Scientist: The target is a phage tail protein, with this sequence: MANITFNVALGRVASLAALPAANDALIAVPIETTGIVADSVMRDYDDLAALLAGASNEQTTMGRKTLTGVTVTVDDTNDRVAVDAADITWTAATGNAISAIVICYDPDTTGGTDADLIPLTKHDFAITPDSSDVTATVADFFRATSAA

The starting minibinder is: QHYYEKSYYAKQNAKNAEAVLENTGNAAELKALDRKFTKAAKARDKKGIEEVNKIMMKKYGIYYPVDYSQF

Computed backbone of the complex, before any changes:
């Protein structure tokens, strides 16, 4: 398994990460080890509902987290863009083991369904919760270069 | 941490999205266009994708790359 960008999100990750305001956000969705599909299968899903209706299972005891401190850094010297966020903490985490975190764009935090959530990136993150805090360290979770 | 793609539009799209949010405070039209793109992409609607990309490029200098081999 590796980190991936979803096919539906190619070229959109950094711009969508730059857009959140009062009613939209980036969210982190933990994915259980059991049933997780291969990266080549996962990257083809067009929305979170499709991903979770496949074989992959959401770990709901830890639950979803809204990313905070999201930054988009345009680097004209290195011809790239980087997306970063504050570390993500699940307090006193319990439930089934996870193997990945999927970052999604939520266009309407006040409602909607998982079919509205656009999966952007998936990150390998393997942990078995044991009632202690779980922290996913974030340091430029996404970069794109302008080179073709 | 890991980067995941090469995209010659990534820098342009990020700069222009930030500018739209700064200039309008909410980027409502751009977000509506993004949702139209998402619907067209889900439907594998090549014409709809091209139409939205044309509008986004003209108004905002934003272009979403698409792999048309799936259509």
């Amino acid at each position: 398994m590796a980190n991936i960008t979803f096919n539906v999100a190619l070229g959109r990750v950094a711009s969508l990460a730059a857009l959140p305001a009062a009613n939209d956000a980036l969210i982190a969705v933990p994915i259980e080890t059991t049933g997780i599909v291969a990266d080549s299968v996962m990257r083809d899903y067009d929305d979170l509902a499709a991903l979770l209706a496949g074989a992959s299972n959401e770990q709901t005891t830890m639950g979803r987290k809204t990313l905070t401190g999201v930054t988009v850094t345009v680097d004209d010297t290195n011809d790239r863009v980087a997306v970063d966020a504050a570390d993500i903490t699940w307090t006193a985490a319990t439930g089934n083991a996870i193997s990945a975190i999927v970052i999604c764009y939520d266009p309407d935090t006040t409602g909607g369904t998982d079919a509205d959530l656009i999966p952007l990136t998936k990150h390998d993150f393997a942990i078995t919760p044991d009632s202690s805090d779980v922290t996913a360290t974030v340091a430029d979770f996404f970069r794109a270069t302008s080179a073709a | 941490q890991h980067y995941y793609e090469k995209s010659y539009y990534a820098k342009q799209n990020a700069k222009n999205a930030e500018a739209v949010l700064e200039n309008t405070g909410n980027a409502a039209e751009l977000k509506a266009l993004d949702r139209k793109f998402t619907k067209a992409a889900k439907a594998r609607d090549k014409k709809g994708i091209e139409e939205v990309n044309k509008i986004m490029m003209k108004k905002y200098g934003i272009y979403y790359p698409v792999d048309y081999s799936q259509f």

Colleague: All structures and binding changes here are computed predictions, not laboratory measurements.

Scientist: Take F37W, in the binder's second helix, where Phe37 rests against the target's Arg12. Does this variant outperform the starting design?

Colleague: No, they are predicted to bind alike, so the start remains the parent. Trp37 still lies against Arg12, while the binder's Ala17 loses touch with the target's Leu19. Either flat ring can probably cover the arginine.

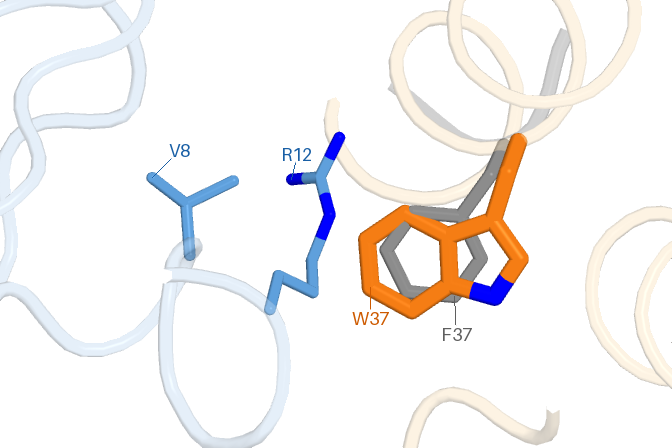
F37W beside target Val8 and Arg12, with the old side chain gray, the new one orange and target residues blue. Only one of the repeated predictions is pictured each time, with dashes for its possible hydrogen bonds; some don't hold up in repeat predictions, and the text doesn't count them.

Scientist: D34G, in the same helix, removes a salt bridge to the target's Arg12. I need a binder at least as good as the parent. Does this clear that bar?

Colleague: No, its predicted binding falls far short. No reliable pose emerges, so the reason is an inference: glycine offers the arginine no countercharge, and its flexibility may also loosen the helix.

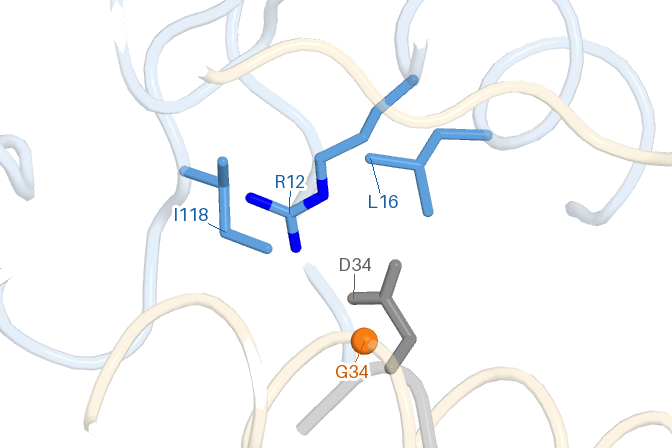
D34G laid onto the parent's pose, with target Arg12, Leu16 and Ile118.

Scientist: Further along, the binder's Lys42 touches the target's Asp46, forms a salt bridge with Asp47 and hydrogen-bonds to the backbone of Ala115. Can K42G out-bind the parent?

Colleague: No, it is predicted to bind less well, and its placement is uncertain. Without a side chain, it presumably gives up those polar contacts around the acidic patch.

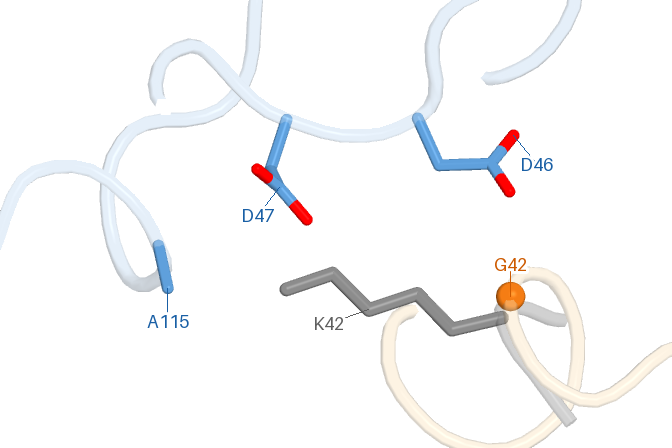
K42G with target Asp46, Asp47 and Ala115.

Scientist: K42E reverses the charge facing those two target aspartates. Is it correct to say it outperforms the parent?

Colleague: No, it is predicted to underperform by a wide margin, with no dependable pose. Glutamate probably adds repulsion to the loss of lysine's contacts, which would explain why it fares worse than glycine.

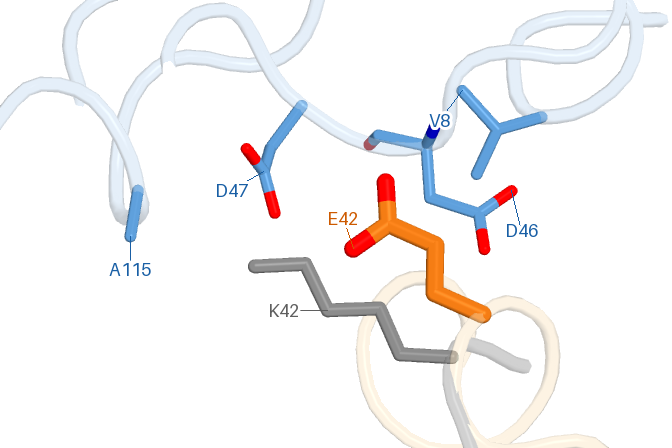
K42E superimposed on the parent's pose, with target Val8, Asp46, Asp47 and Ala115.

Scientist: Now H2Q with K31Y. His2, in the binder's opening loop, touches the target's Asn3. Lys31, in its second helix, lies against target Leu19, hydrogen-bonds to that residue's backbone and pairs with target Asp24. What would you expect these mutations to do to binding?

Colleague: Probably weaken it. The new contacts are unclear. Tyrosine cannot keep the salt bridge, which may contribute, but this variant cannot separate the two mutations.

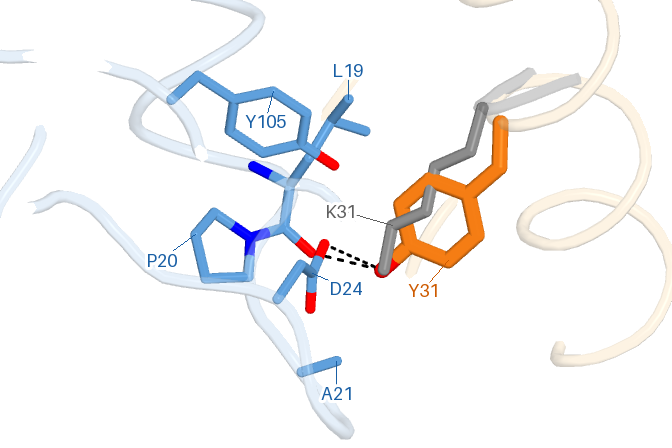
K31Y with target Leu19, Pro20, Ala21, Asp24 and Tyr105.

Scientist: K31R alone keeps the positive charge where lysine meets the target's Leu19 and Asp24. Does it outperform the parent?

Colleague: No, it underperforms in the prediction and has no well-defined pose. Charge alone seems insufficient. Arginine's broad, flat tip may not fit where lysine's compact amine reaches both backbone and aspartate.

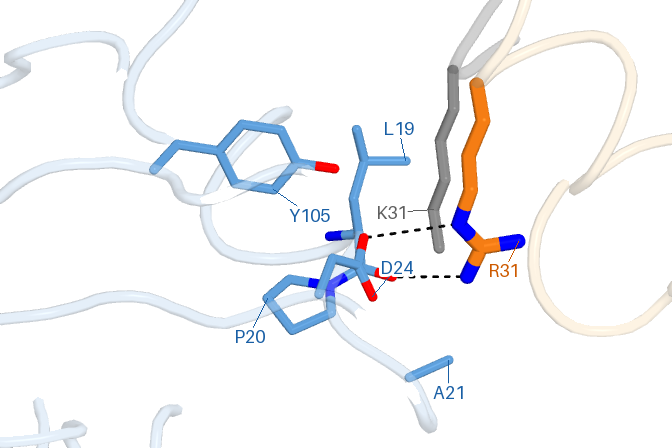
K31R with target Leu19, Pro20, Ala21, Asp24 and Tyr105.

Scientist: In the binder's first helix, Ala17 nestles against the target's Ser15 and Leu19. Is A17G at least as good as the parent?

Colleague: No, its modelled binding is far weaker, and it cannot be placed reliably. Losing the methyl group probably costs both close packing and helix stability.

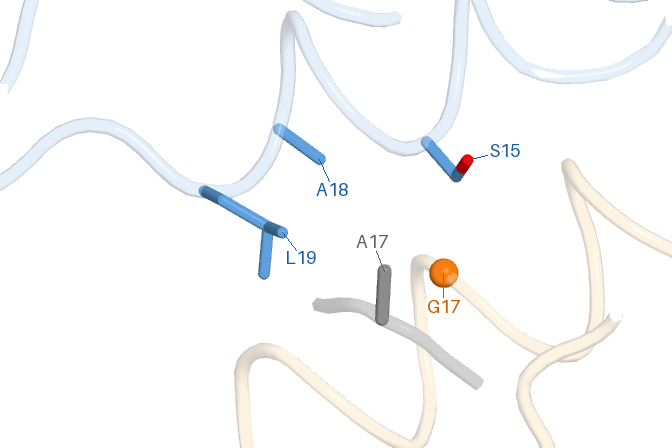
A17G laid onto the parent's pose, with target Ser15, Ala18 and Leu19.

Scientist: Back in the second helix, the binder's Thr38 hydrogen-bonds to the target's Arg12. Can T38M out-bind the parent?

Colleague: No, it is predicted to fall well behind, without a trustworthy pose. Methionine lacks threonine's hydroxyl, so it likely forfeits that bond while placing a long, nonpolar chain beside a charge.

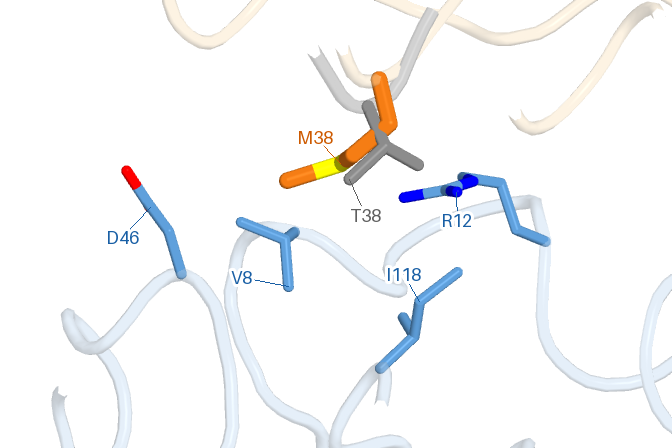
T38M with target Val8, Arg12, Asp46 and Ile118.

Scientist: K42F puts an aromatic ring where lysine meets the target's Asp46, Asp47 and Ala115. Is it fair to say this beats the parent?

Colleague: No, predicted binding is much worse, and the contacts are unresolved. A bulky hydrophobic ring probably keeps water from the aspartates while offering no hydrogen bond in return.

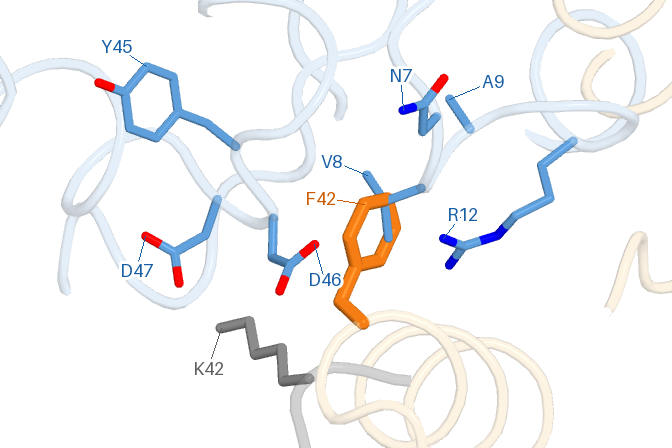
K42F overlaid on the parent's pose, with target residues including Val8, Arg12, Asp46 and Asp47.

Scientist: T38I keeps threonine's branched shape at the position that hydrogen-bonds to the target's Arg12. What should that do to binding, if anything?

Colleague: The prediction is a large weakening, again with no settled pose. Since both isoleucine and methionine do badly, the small size and hydroxyl of threonine seem to matter more than its branching.

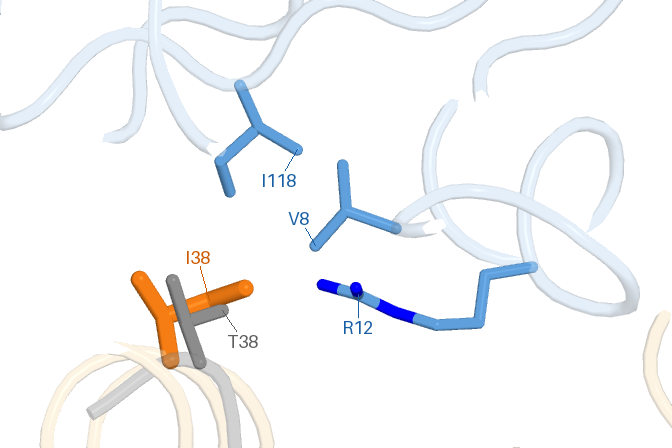
T38I with target Val8, Arg12 and Ile118.

Scientist: H2S shrinks the binder's loop histidine that touches the target's Asn3. Does this variant outperform the parent?

Colleague: No, it is computed to bind more weakly, and its pose is doubtful. Serine may not replace the ring's packing. The earlier variant carrying glutamine here fits that idea, though it had a second mutation.

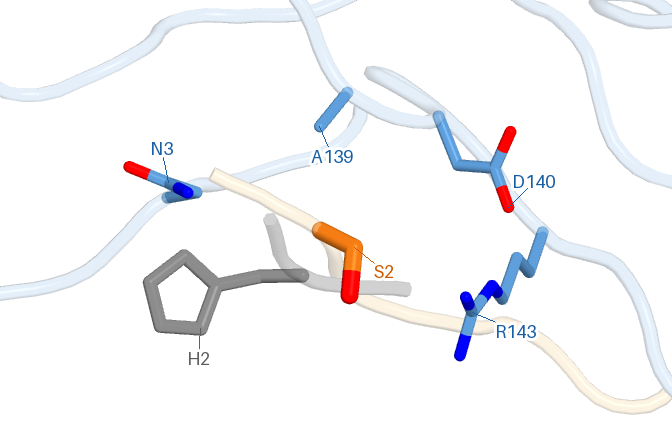
H2S with target Asn3, Ala139, Asp140 and Arg143.

Scientist: A17S adds a hydroxyl where the binder's alanine meets the target's Ser15 and Leu19. Does it at least match the parent?

Colleague: No, it misses that bar widely in the prediction, with no clear placement. A hydroxyl may be costly to bury there, and serine, like glycine, favors helices less than alanine does. The starting design is still the parent.

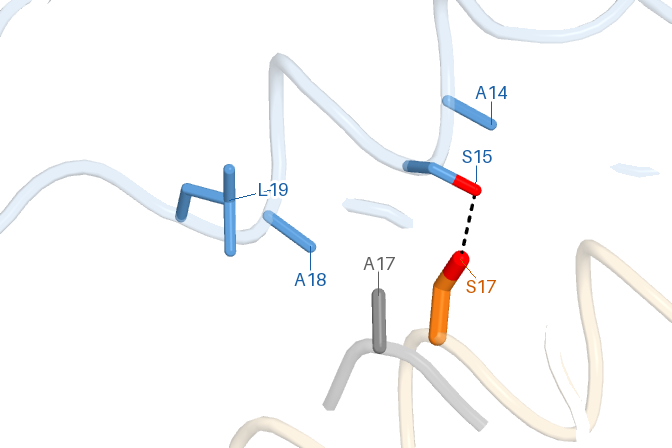
A17S with target Ala14, Ser15, Ala18 and Leu19.

Scientist: One turn along, the binder's Leu21 leans on the target's Leu19. Can L21Q out-bind the parent?

Colleague: Yes, by a large predicted margin, and it becomes the parent. Gln21 hydrogen-bonds to the backbone of the target's Val72, in a strand, which leucine's side chain cannot do.

Other contacts shift too. The binder's Tyr9 now meets target Leu10, and its Ala10 meets target Ala144 and Thr145. Meanwhile, its Tyr3 and Tyr4 let go of target Arg143, and its Glu5 loses a hydrogen bond to target Gly11. The new amide may anchor a different seating of the first helix.

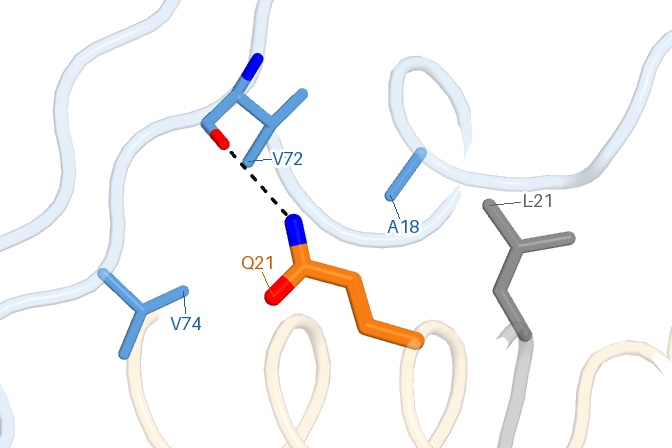
L21Q with the old binder laid onto the new pose, beside target Ala18, Val72 and Val74.

Scientist: In this parent, Phe37 still rests on the target's Arg12. Is it correct to say that adding F37W improves binding?

Colleague: Correct, it is predicted to outperform the parent, and it is carried forward with L21Q. Trp37 touches the same arginine. Its larger ring may cover it better in this seating, but the contacts do not explain why the outcome differs from before.

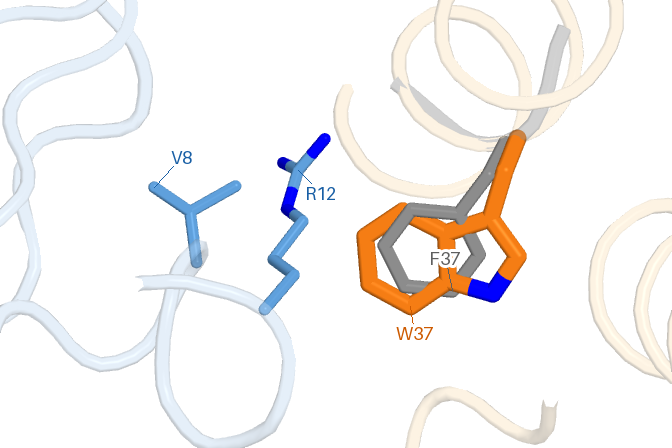
F37W with target Val8 and Arg12.

Scientist: Consider E18K with A41Y. Glu18, in the binder's first helix, sits near the target's similarly charged Asp76. Ala41, in its second, has no consistent target contact. What would you expect for binding?

Colleague: A predicted strengthening, and this variant becomes the parent. Lys18 forms a salt bridge with Asp76, and Tyr41 reaches the target's Val8 and Asp46. The binder's Asn13 loses hydrogen bonds to the backbone of target Val13 and Ala14. Turning repulsion into attraction and filling unused space could both help, but neither mutation can be credited alone.

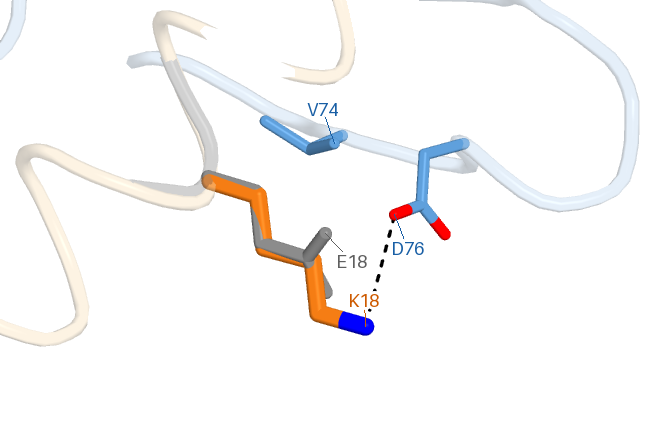
E18K with target Val74 and Asp76.

Scientist: Now A10S with K42H. Ala10, in the binder's first helix, touches target Ala144 and Thr145, and its Lys42 still engages target Asp46, Asp47 and Ala115. Does this variant outperform the parent?

Colleague: No, they are predicted to perform alike, so neither mutation is kept. Ser10 retains the packing and adds hydrogen bonds to the backbone of target Thr145 and Ser146. His42 loses the salt bridge and the Ala115 bond, but touches both aspartates and hydrogen-bonds to Asp46's backbone. Elsewhere, binder Ala14 gains contact with target Arg80, and binder Ala27 leaves target Ala21. Gains and losses may cancel, or both mutations may matter little.

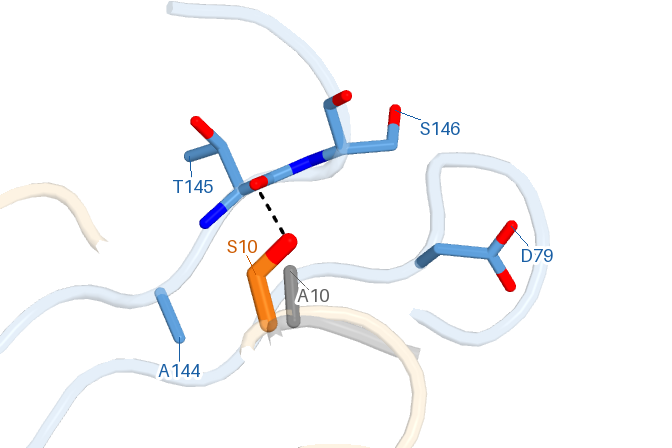
A10S with target Asp79, Ala144, Thr145 and Ser146.

Scientist: Which design is best overall?

Colleague: The one carrying E18K, L21Q, F37W and A41Y. It has a confidently modelled interface and is predicted to bind far better than the start: QHYYEKSYYAKQNAKNAKAVQENTGNAAELKALDRKWTKAYKARDKKGIEEVNKIMMKKYGIYYPVDYSQF

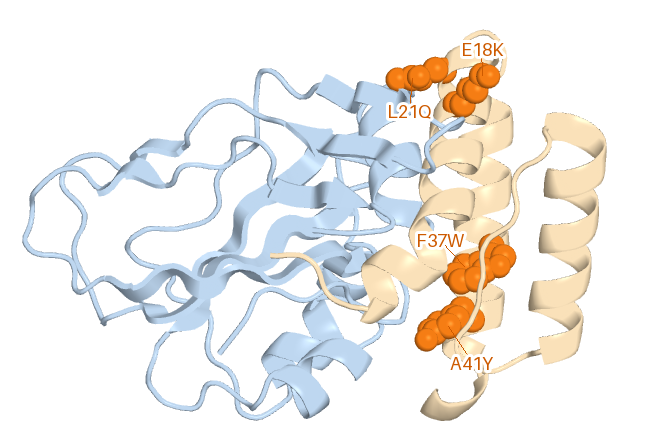
The final complex, with the target pale blue, the binder pale orange and the side chains at E18K, L21Q, F37W and A41Y as orange spheres.

Scientist: So what does this target want from a binder?

Colleague: The predictions favor surrounding the target's Arg12 from the binder's second helix, with an acid at 34, a small hydroxyl-bearing residue at 38 and an aromatic ring at 37, preferably tryptophan once Gln21 is present. Lysine suits position 31, and also 42, which faces the target's Asp46 and Asp47, although histidine is tolerated at 42 alongside Ser10.

On the first helix, they favor alanine at 17 and glutamine at 21 to reach the target's Val72 backbone. Lysine at 18, opposite target Asp76, and tyrosine at 41 are favored as a pair.

Judging from the starting design, they argue against glycine at 17, 34 or 42, serine at 2 or 17, arginine at 31, larger nonpolar residues at 38, and an acid or a hydrophobic ring at 42.